The target is a DUF1858 domain-containing protein from an Acidobacteriota bacterium.

Target sequence: MGRTEKAAITPDTKVGSLLDNFPELEPVLMALSPKFEKLKNPVLRKTVAKVATLRQVAKVGAVPLPLLINELRRAAGMEDLELDTVNPADIAVPSWLNGARPVEAIDIRDDIDAGVQPISIVMKKLNTLNEGEILKVIAPFEPVPLIDLAKKKGFAVHLDKENDTGFMAVYFRKSE

Starting minibinder sequence: DEDIRAIRYIIIIIYMEVEYLIEEVGDESYKEELKEIREELEEINKEYDEDRLIKLLKRLLKLMEEIESN

Computed backbone of the complex, before any changes:
């Protein structure tokens, strides 16, 4: 039981909670994530801190998650956390995907570059899926915010690399 | 180039929290205001304006505090 306190800085920790418990870590976080440092406006920084987890910060800033977590933990006097980052392409294909065809495939890569809100498109489709139906989403990086939201809404999620290098295929199935 | 992409990704994260709150709140007036905020986030994503975003986020933060208090 005395070792559970060492897990207070984890990928699921929100930035606001981190800084509330460890205010001295703000300079460390900013040094690790220059894109957060560019958020000079205090309202923007407060909002991001309130909604973003450290996992999301790492993805936004293109910082390896183990590096971010363990630099923050070391600065707080904590032991490194063993983070087993599983390559999504190595995860076995789930039975619900075997032999099934997605009812739709949405490629959000162009939408991000064009300034279109890809989340609204994906969310609208997810909200209209019937039980057992599958939506495929193609993204240029692991879309952690989409995955987290879908899991909260009860979807089963599977990640797989598209045949092209560097693309992620994410499958969402409405749970029965 | 990377700066605008990072800003758009941050807006996506904020948008997702708004979607989550819309699904979670029971109060119809909170839900309606969250839907208005969602609409405004969509417009800001089409044409970024920092002052417009900051004004919107002040509304969101105040609303989130009200929701947490109830």
């Amino acid at each position: 039981m005395g070792r559970t306190e060492k897990a207070a800085i984890t990928p699921d920790t929100k930035v606001g909670s981190l800084l509330d418990n460890f205010p001295e870590l703000e300079p460390v976080l900013m040094a690790l994530s220059p894109k957060f440092e560019k958020l000079k406006n205090p309202v923007l920084r407060k909002t991001v801190a309130k909604v973003a987890t450290l996992r999301q910060v790492a993805k936004v800033g293109a910082v390896p998650l183990p590096l971010l977590i363990n630099e923050l933990r070391r600065a707080a006097g904590m032991e490194d956390l063993e983070l087993d980052t599983v390559n999504p392409a190595d995860i076995a294909v789930p039975s619900w995907l075997n032999g099934a065809r997605p009812v739709e495939a949405i490629d959000i890569r162009d939408d991000i570059d064009a300034g279109v809100q890809p989340i609204s498109i994906v969310m609208k489709k997810l909200n209209t899926l019937n039980e057992g139906e599958i939506l495929k989403v193609i993204a240029p990086f692991e879309p952690v915010p989409l995955i987290d939201l879908a899991k909260k809404k009860g979807f089963a999620v599977h990640l797989d690399k598209e045949n092209d290098t560097g693309f992620m295929a994410v499958y969402f199935r409405k749970s029965e | 180039d990377e700066d605008i992409r990072a800003i758009r990704y941050i807006i996506i994260i904020i948008y997702m929290e708004v979607e989550y709150l819309i699904e979670e709140v029971g109060d119809e007036s909170y839900k309606e205001e969250l839907k208005e905020i969602r609409e405004e986030l969509e417009e800001i994503n089409k044409e970024y304006d920092e002052d417009r975003l900051i004004k919107l986020l002040k509304r969101l933060l105040k609303l989130m505090e009200e929701i947490e208090s109830n």

All structures and binding effects here are predictions from scoring modelled interfaces, and none has been measured.

What does N45G do in the binder's second helix? The mutation is predicted to be tolerated, with no real gain or loss. Asn45 hydrogen-bonds to the backbone of target Gly115 and Val116, while glycine, having no side chain, only brushes that loop. Those bonds appear dispensable, and the starting design remains the current lead.

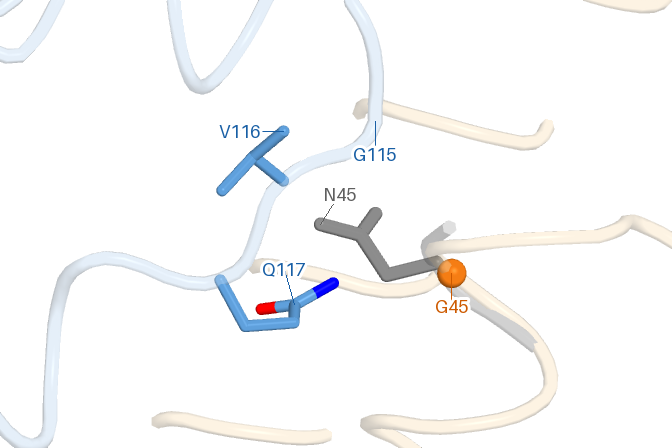
N45G beside target Gly115, Val116 and Gln117, with the old side chain in gray, the new in orange and the target's residues in blue. In every panel, a dashed line is a polar contact in that particular model; the text goes by what most predictions agree on, which may be fewer bonds.

How does I12M, in the first helix, compare? Predicted affinity rises. Ile12 rests against target Pro118 and Ile119; methionine keeps Ile119 and trades Pro118 for Pro140 and Phe141. Its longer, flexible side chain probably reaches this nonpolar patch more easily than branched isoleucine can. This mutant becomes the current lead.

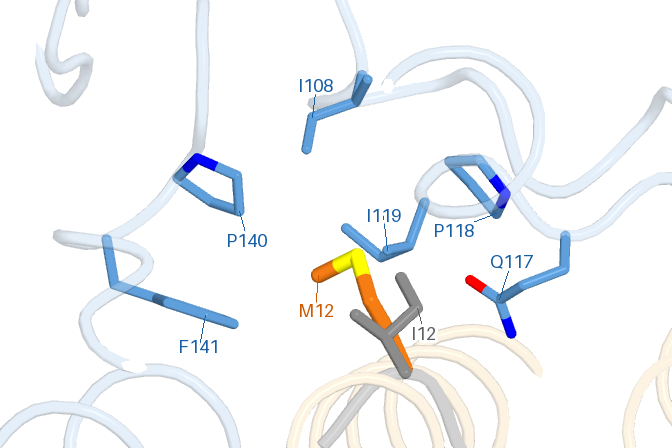
I12M with target Ile108, Pro118, Ile119, Pro140 and Phe141.

What happens when A6F adds an aromatic ring to that helix? Predicted affinity holds roughly level. Ala6 only grazes target Val60, whereas phenylalanine lies against Lys35, Phe36, Leu39 and Val60. Binder Ile10 gains target Phe36 but loses Val60, and binder Arg8 and Met12 lose target Ile112 and Ile119, respectively. The gains and losses may cancel, and Ala6 stays.

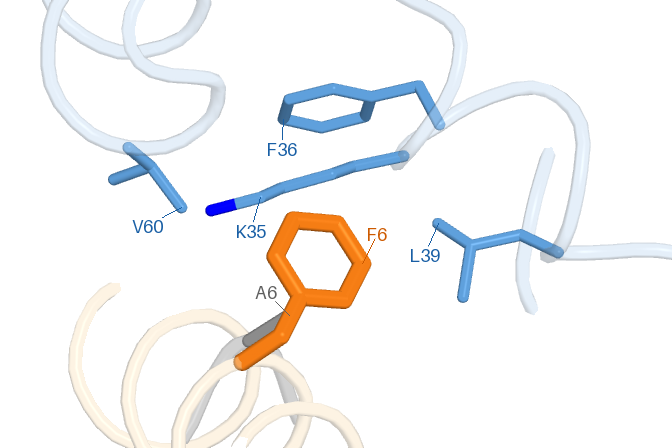
A6F with target Lys35, Phe36, Leu39 and Val60.

What comes of E19V, farther along the first helix? The mutation is computed to be favorable. Glu19 sits at the fringe of target Met123 and Leu149, while valine settles against Met123, and binder Tyr9 picks up target Lys59. A small hydrophobic group plausibly suits these nonpolar neighbors better than a carboxylate does. The current lead now carries I12M and E19V.

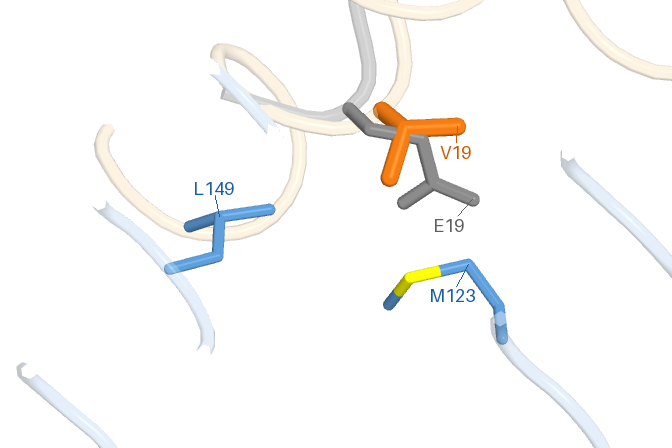
E19V with target Met123 and Leu149.

How does the binder respond to Y15N? It is less likely to bind, by the model. Tyr15 covers target Gln117 and Ile119, which the shorter, polar asparagine hardly reaches. Binder Val19 moves into contact with Ile119, among other shifts, but that apparently cannot replace the broad face of the ring. Tyr15 is kept.

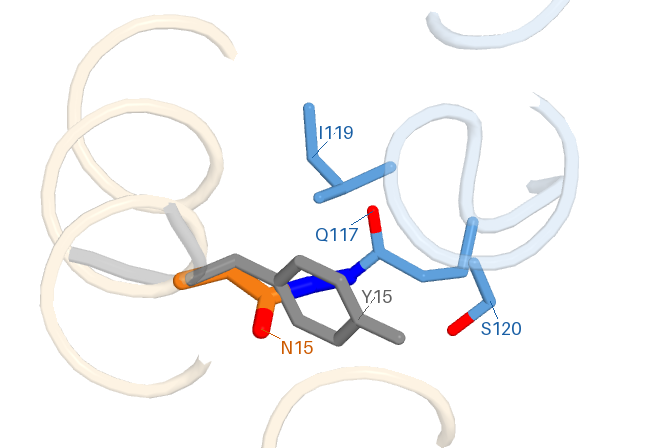
Y15N with target Gln117, Ile119 and Ser120.

What is the effect of exchanging isomers with I13L? Predicted affinity falls. Ile13 nestles among target Val51, Ala52, Gln56 and Phe141, but leucine retains only Gln56 and Phe141, and binder Tyr9 loses target Lys59. Since the two side chains are equal in size, the position of the branch seems to decide the fit. Ile13 stays.

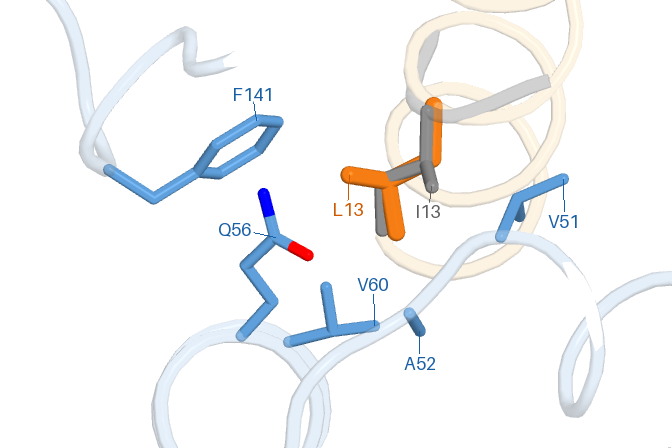
I13L with target Val51, Ala52, Gln56 and Phe141.

How does A6F fare now that Val19 is present? The mutant is again about even with the current lead by the score. Ala6 here already meets target Lys35 and Val60, and the ring adds Phe36 and Leu39. Binder Asp3 gains a salt bridge to target Lys38, but binder Ile10 again gives up target Val60. Extra bulk seems to rearrange contacts without net benefit, so alanine remains.

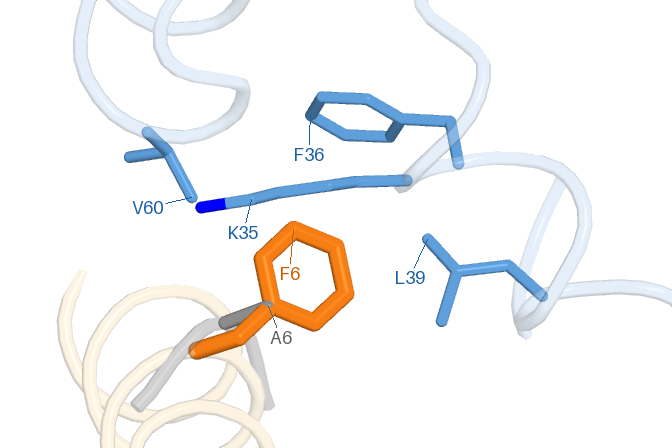
A6F with target Lys35, Phe36, Leu39 and Val60.

What follows from M16L, in the middle of the first helix? This mutation is computed to be unfavorable. Met16 touches target Ile119, Phe141, Pro143 and Pro145. Leucine misses Phe141, and binder Arg8 comes away from target Ile112. Methionine's reach and its favorable contact with aromatic rings may both matter here, and Met16 is retained.

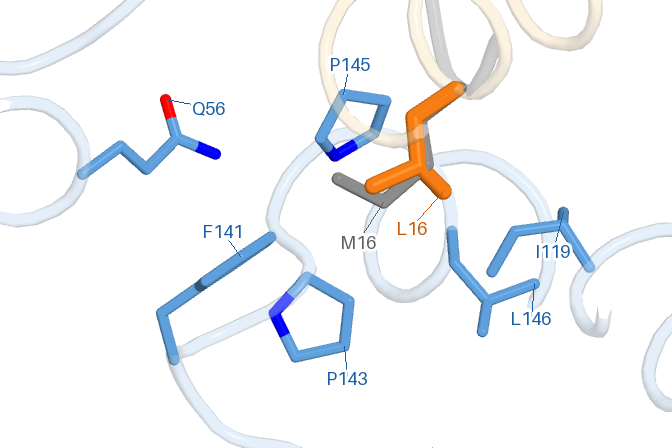
M16L with target Ile119, Phe141, Pro143 and Pro145.

Turning to the third helix, what does L57S do? It is predicted to be damaging. Leu57 lies against target Leu44 and Thr47. Serine still touches both and adds a hydrogen bond to Thr47 involving backbone atoms, but binder Ile54 loses target Val43. The new bond probably does not repay the loss of hydrophobic bulk, and the current lead is unchanged.

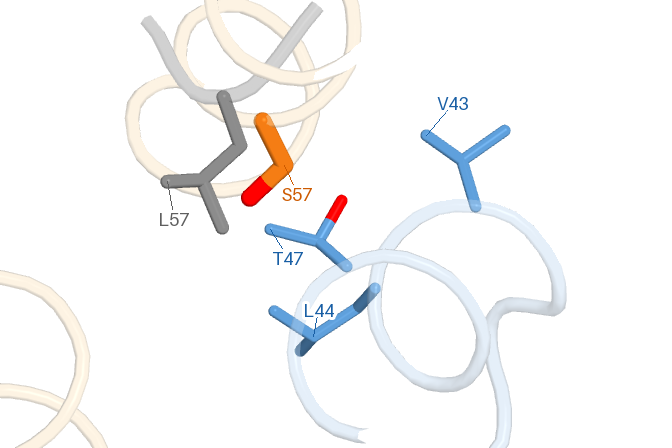
L57S with target Val43, Leu44 and Thr47.

How does N45S compare with the current lead? It is inferior by the score. Asn45 hydrogen-bonds to the backbone of target Val116, while serine bonds to the Gly115 backbone and to Gln117. Meanwhile binder Tyr9 and Met12 lose target Pro140, and binder Arg8 loses target Ile112. As glycine was tolerated in the starting design, these distant losses may matter more than the missing asparagine. Asn45 stays.

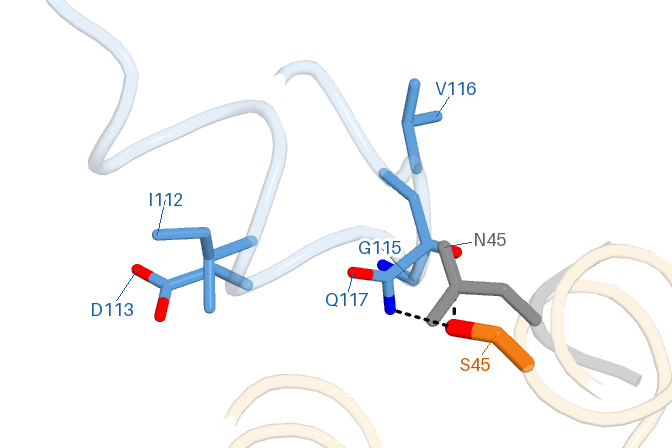
N45S with target Gly115, Val116 and Gln117.

What if L57E places a charge in the third helix? Predicted affinity falls steeply. Glutamate keeps leucine's partners, target Leu44 and Thr47, and hydrogen-bonds to the Leu44 backbone. However, binder Ile54 loses target Val43, and binder Tyr9 and Asn45 lose target Ile112 and Val116, respectively. Partly burying a charge where leucine sat is probably costly, and the mutant is dropped.

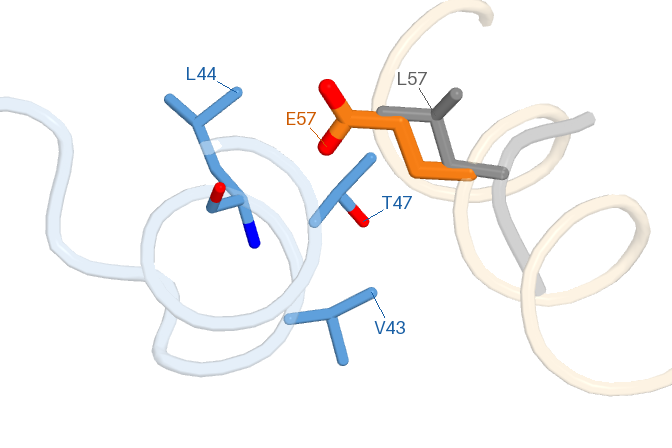
L57E with target Val43, Leu44 and Thr47.

And what of the nonpolar mutation L57V? This mutant is far less likely to bind, by the model. Valine also meets target Leu44 and Thr47, yet the contact between binder Ile54 and target Val43 disappears, as it does with serine and glutamate. The site appears to need leucine's particular length and shape, so Leu57 stays. The contacts do not explain why valine fares worse than serine.

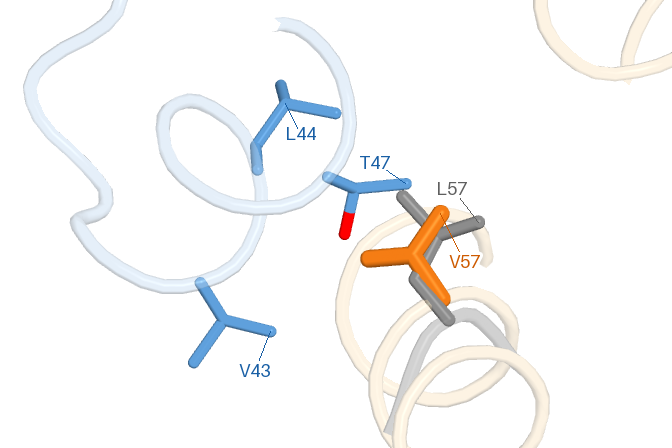
L57V with target Val43, Leu44 and Thr47.

What does K46H change in the binder's second helix? Predicted affinity is essentially unmoved. Binder Lys46 only skims target Gly115, and histidine makes no lasting contact with the target. This peripheral position seems to contribute little with either side chain, and the current lead keeps its lysine.

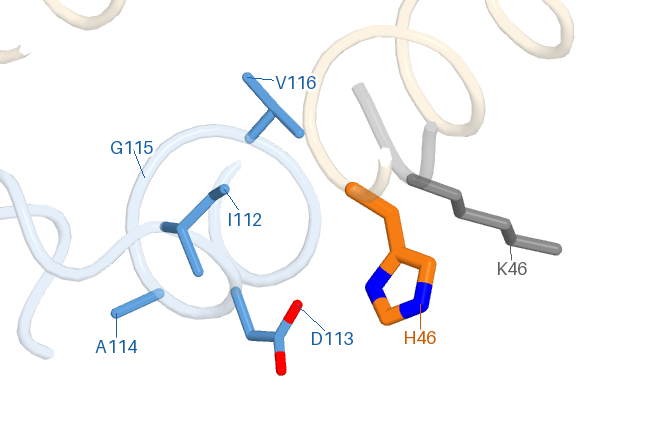
K46H near target Ala114, Gly115 and Val116.

How does R8I play out, early in the first helix? It is computed to be unfavorable. Arg8 leans on target Ile112; isoleucine keeps that contact and adds Gly115 and Gln117. Binder Tyr9 forms hydrogen bonds to the backbone of target Glu142 and Val144 but leaves Ile112 and Pro140, and binder Met12 also leaves Pro140. Disturbing these neighbors may outweigh the new contacts, and Arg8 is retained.

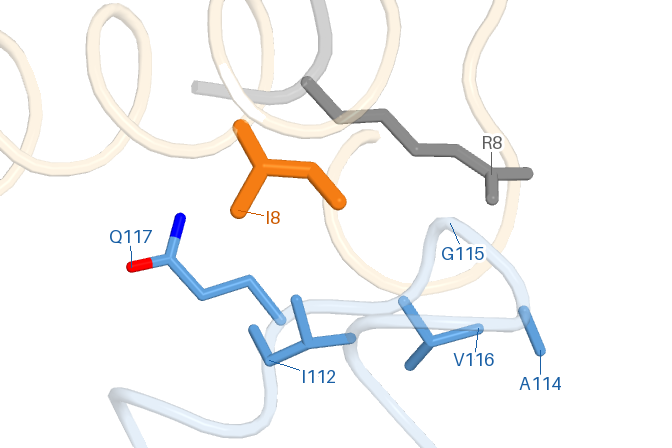
R8I with target Ile112, Gly115 and Gln117.

What happens when I54G removes a side chain from the third helix? The mutation is predicted to be severely damaging. Ile54 fits against target Asn41, Val43 and Leu44, whereas glycine scarcely meets Asn41 and Val43. Binder Ile13 also loses target Val51, and the salt bridge from binder Glu65 to target Lys46 breaks. Glycine likely leaves a gap and may loosen the helix as well. Ile54 stays.

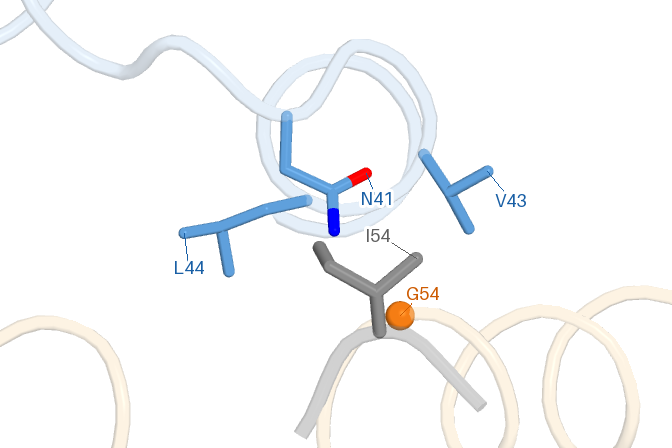
I54G with target Asn41, Val43 and Leu44.

What about L53W, one position earlier? The mutant is inferior to the current lead by the score. Leu53 makes only glancing contact with target Leu44. Tryptophan engages it more fully, but binder Ile54 comes off target Val43, as in the mutants at position 57. The large ring may push its neighbor out of place, and Leu53 is kept.

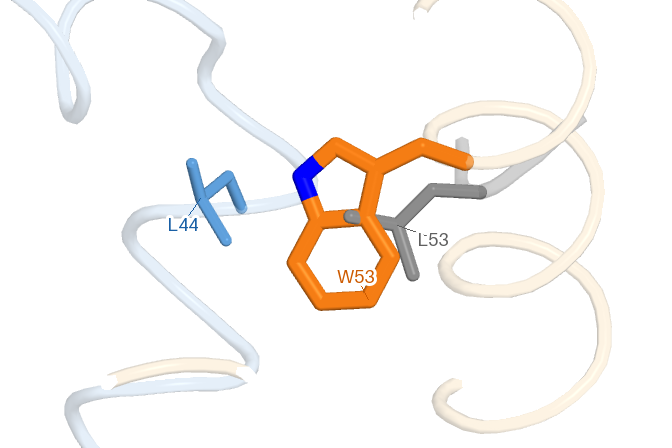
L53W with target Leu44.

How does L61F fare, farther along the third helix? Predicted affinity drops sharply. Leu61 sits against target Lys46 and Thr47. Phenylalanine keeps Lys46 but exchanges Thr47 for Lys50, and binder Glu65 loses its salt bridge to Lys46. The rigid ring seems unable to take leucine's place beside Thr47, so Leu61 remains.

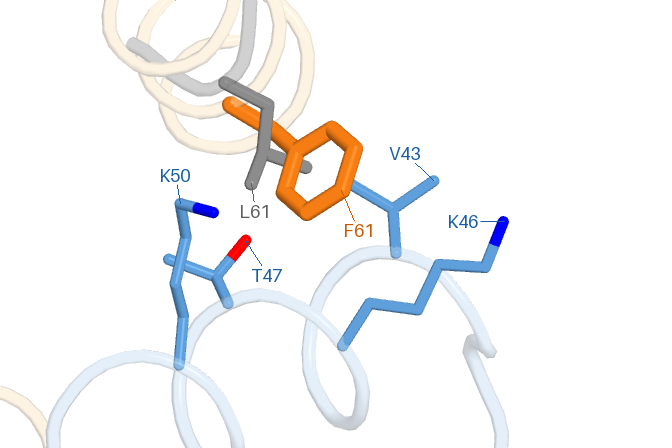
L61F with target Lys46, Thr47 and Lys50.

The best design overall carries I12M and E19V. It is superior to the starting design by the score, and its interface is predicted with confidence.

Final sequence: DEDIRAIRYIIMIIYMEVVYLIEEVGDESYKEELKEIREELEEINKEYDEDRLIKLLKRLLKLMEEIESN

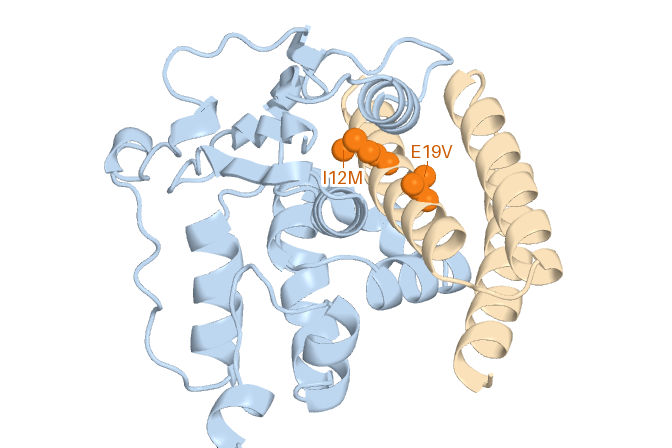
The whole final complex, with the target in pale blue, the binder in pale orange and the side chains that differ from the start as orange spheres.

Against this target, the predictions favor closely fitted hydrophobic side chains on the binder's first and third helices. On the first, they favor flexible methionines at 12 and 16 to reach target Ile119, Phe141 and the nearby prolines, and isoleucine at 13 against target Val51 and Ala52. Position 15 does better with an aromatic ring over target Gln117 and Ile119, and position 19 with a small nonpolar group beside target Met123. Arginine is preferred to isoleucine at 8.

On the third helix, binder Ile54, Leu57 and Leu61 cover the target's stretch from Asn41 to Thr47, and mutations here bring the largest predicted losses. Around the edges, binder Glu2, Glu23, Glu24, Glu65 and Glu68 form modelled salt bridges with target lysines, though none is tested by mutation.

The predictions argue against shrinking or charging the third helix's hydrophobic anchors, putting large rings at 53 or 61, and treating leucine as interchangeable with isoleucine or methionine. Binder positions 6 and 46 tolerate the mutations tried, and 45 accepts glycine but not serine. Added contacts or hydrogen bonds bring no predicted gain in the mutants where neighboring residues lose their hold on the target.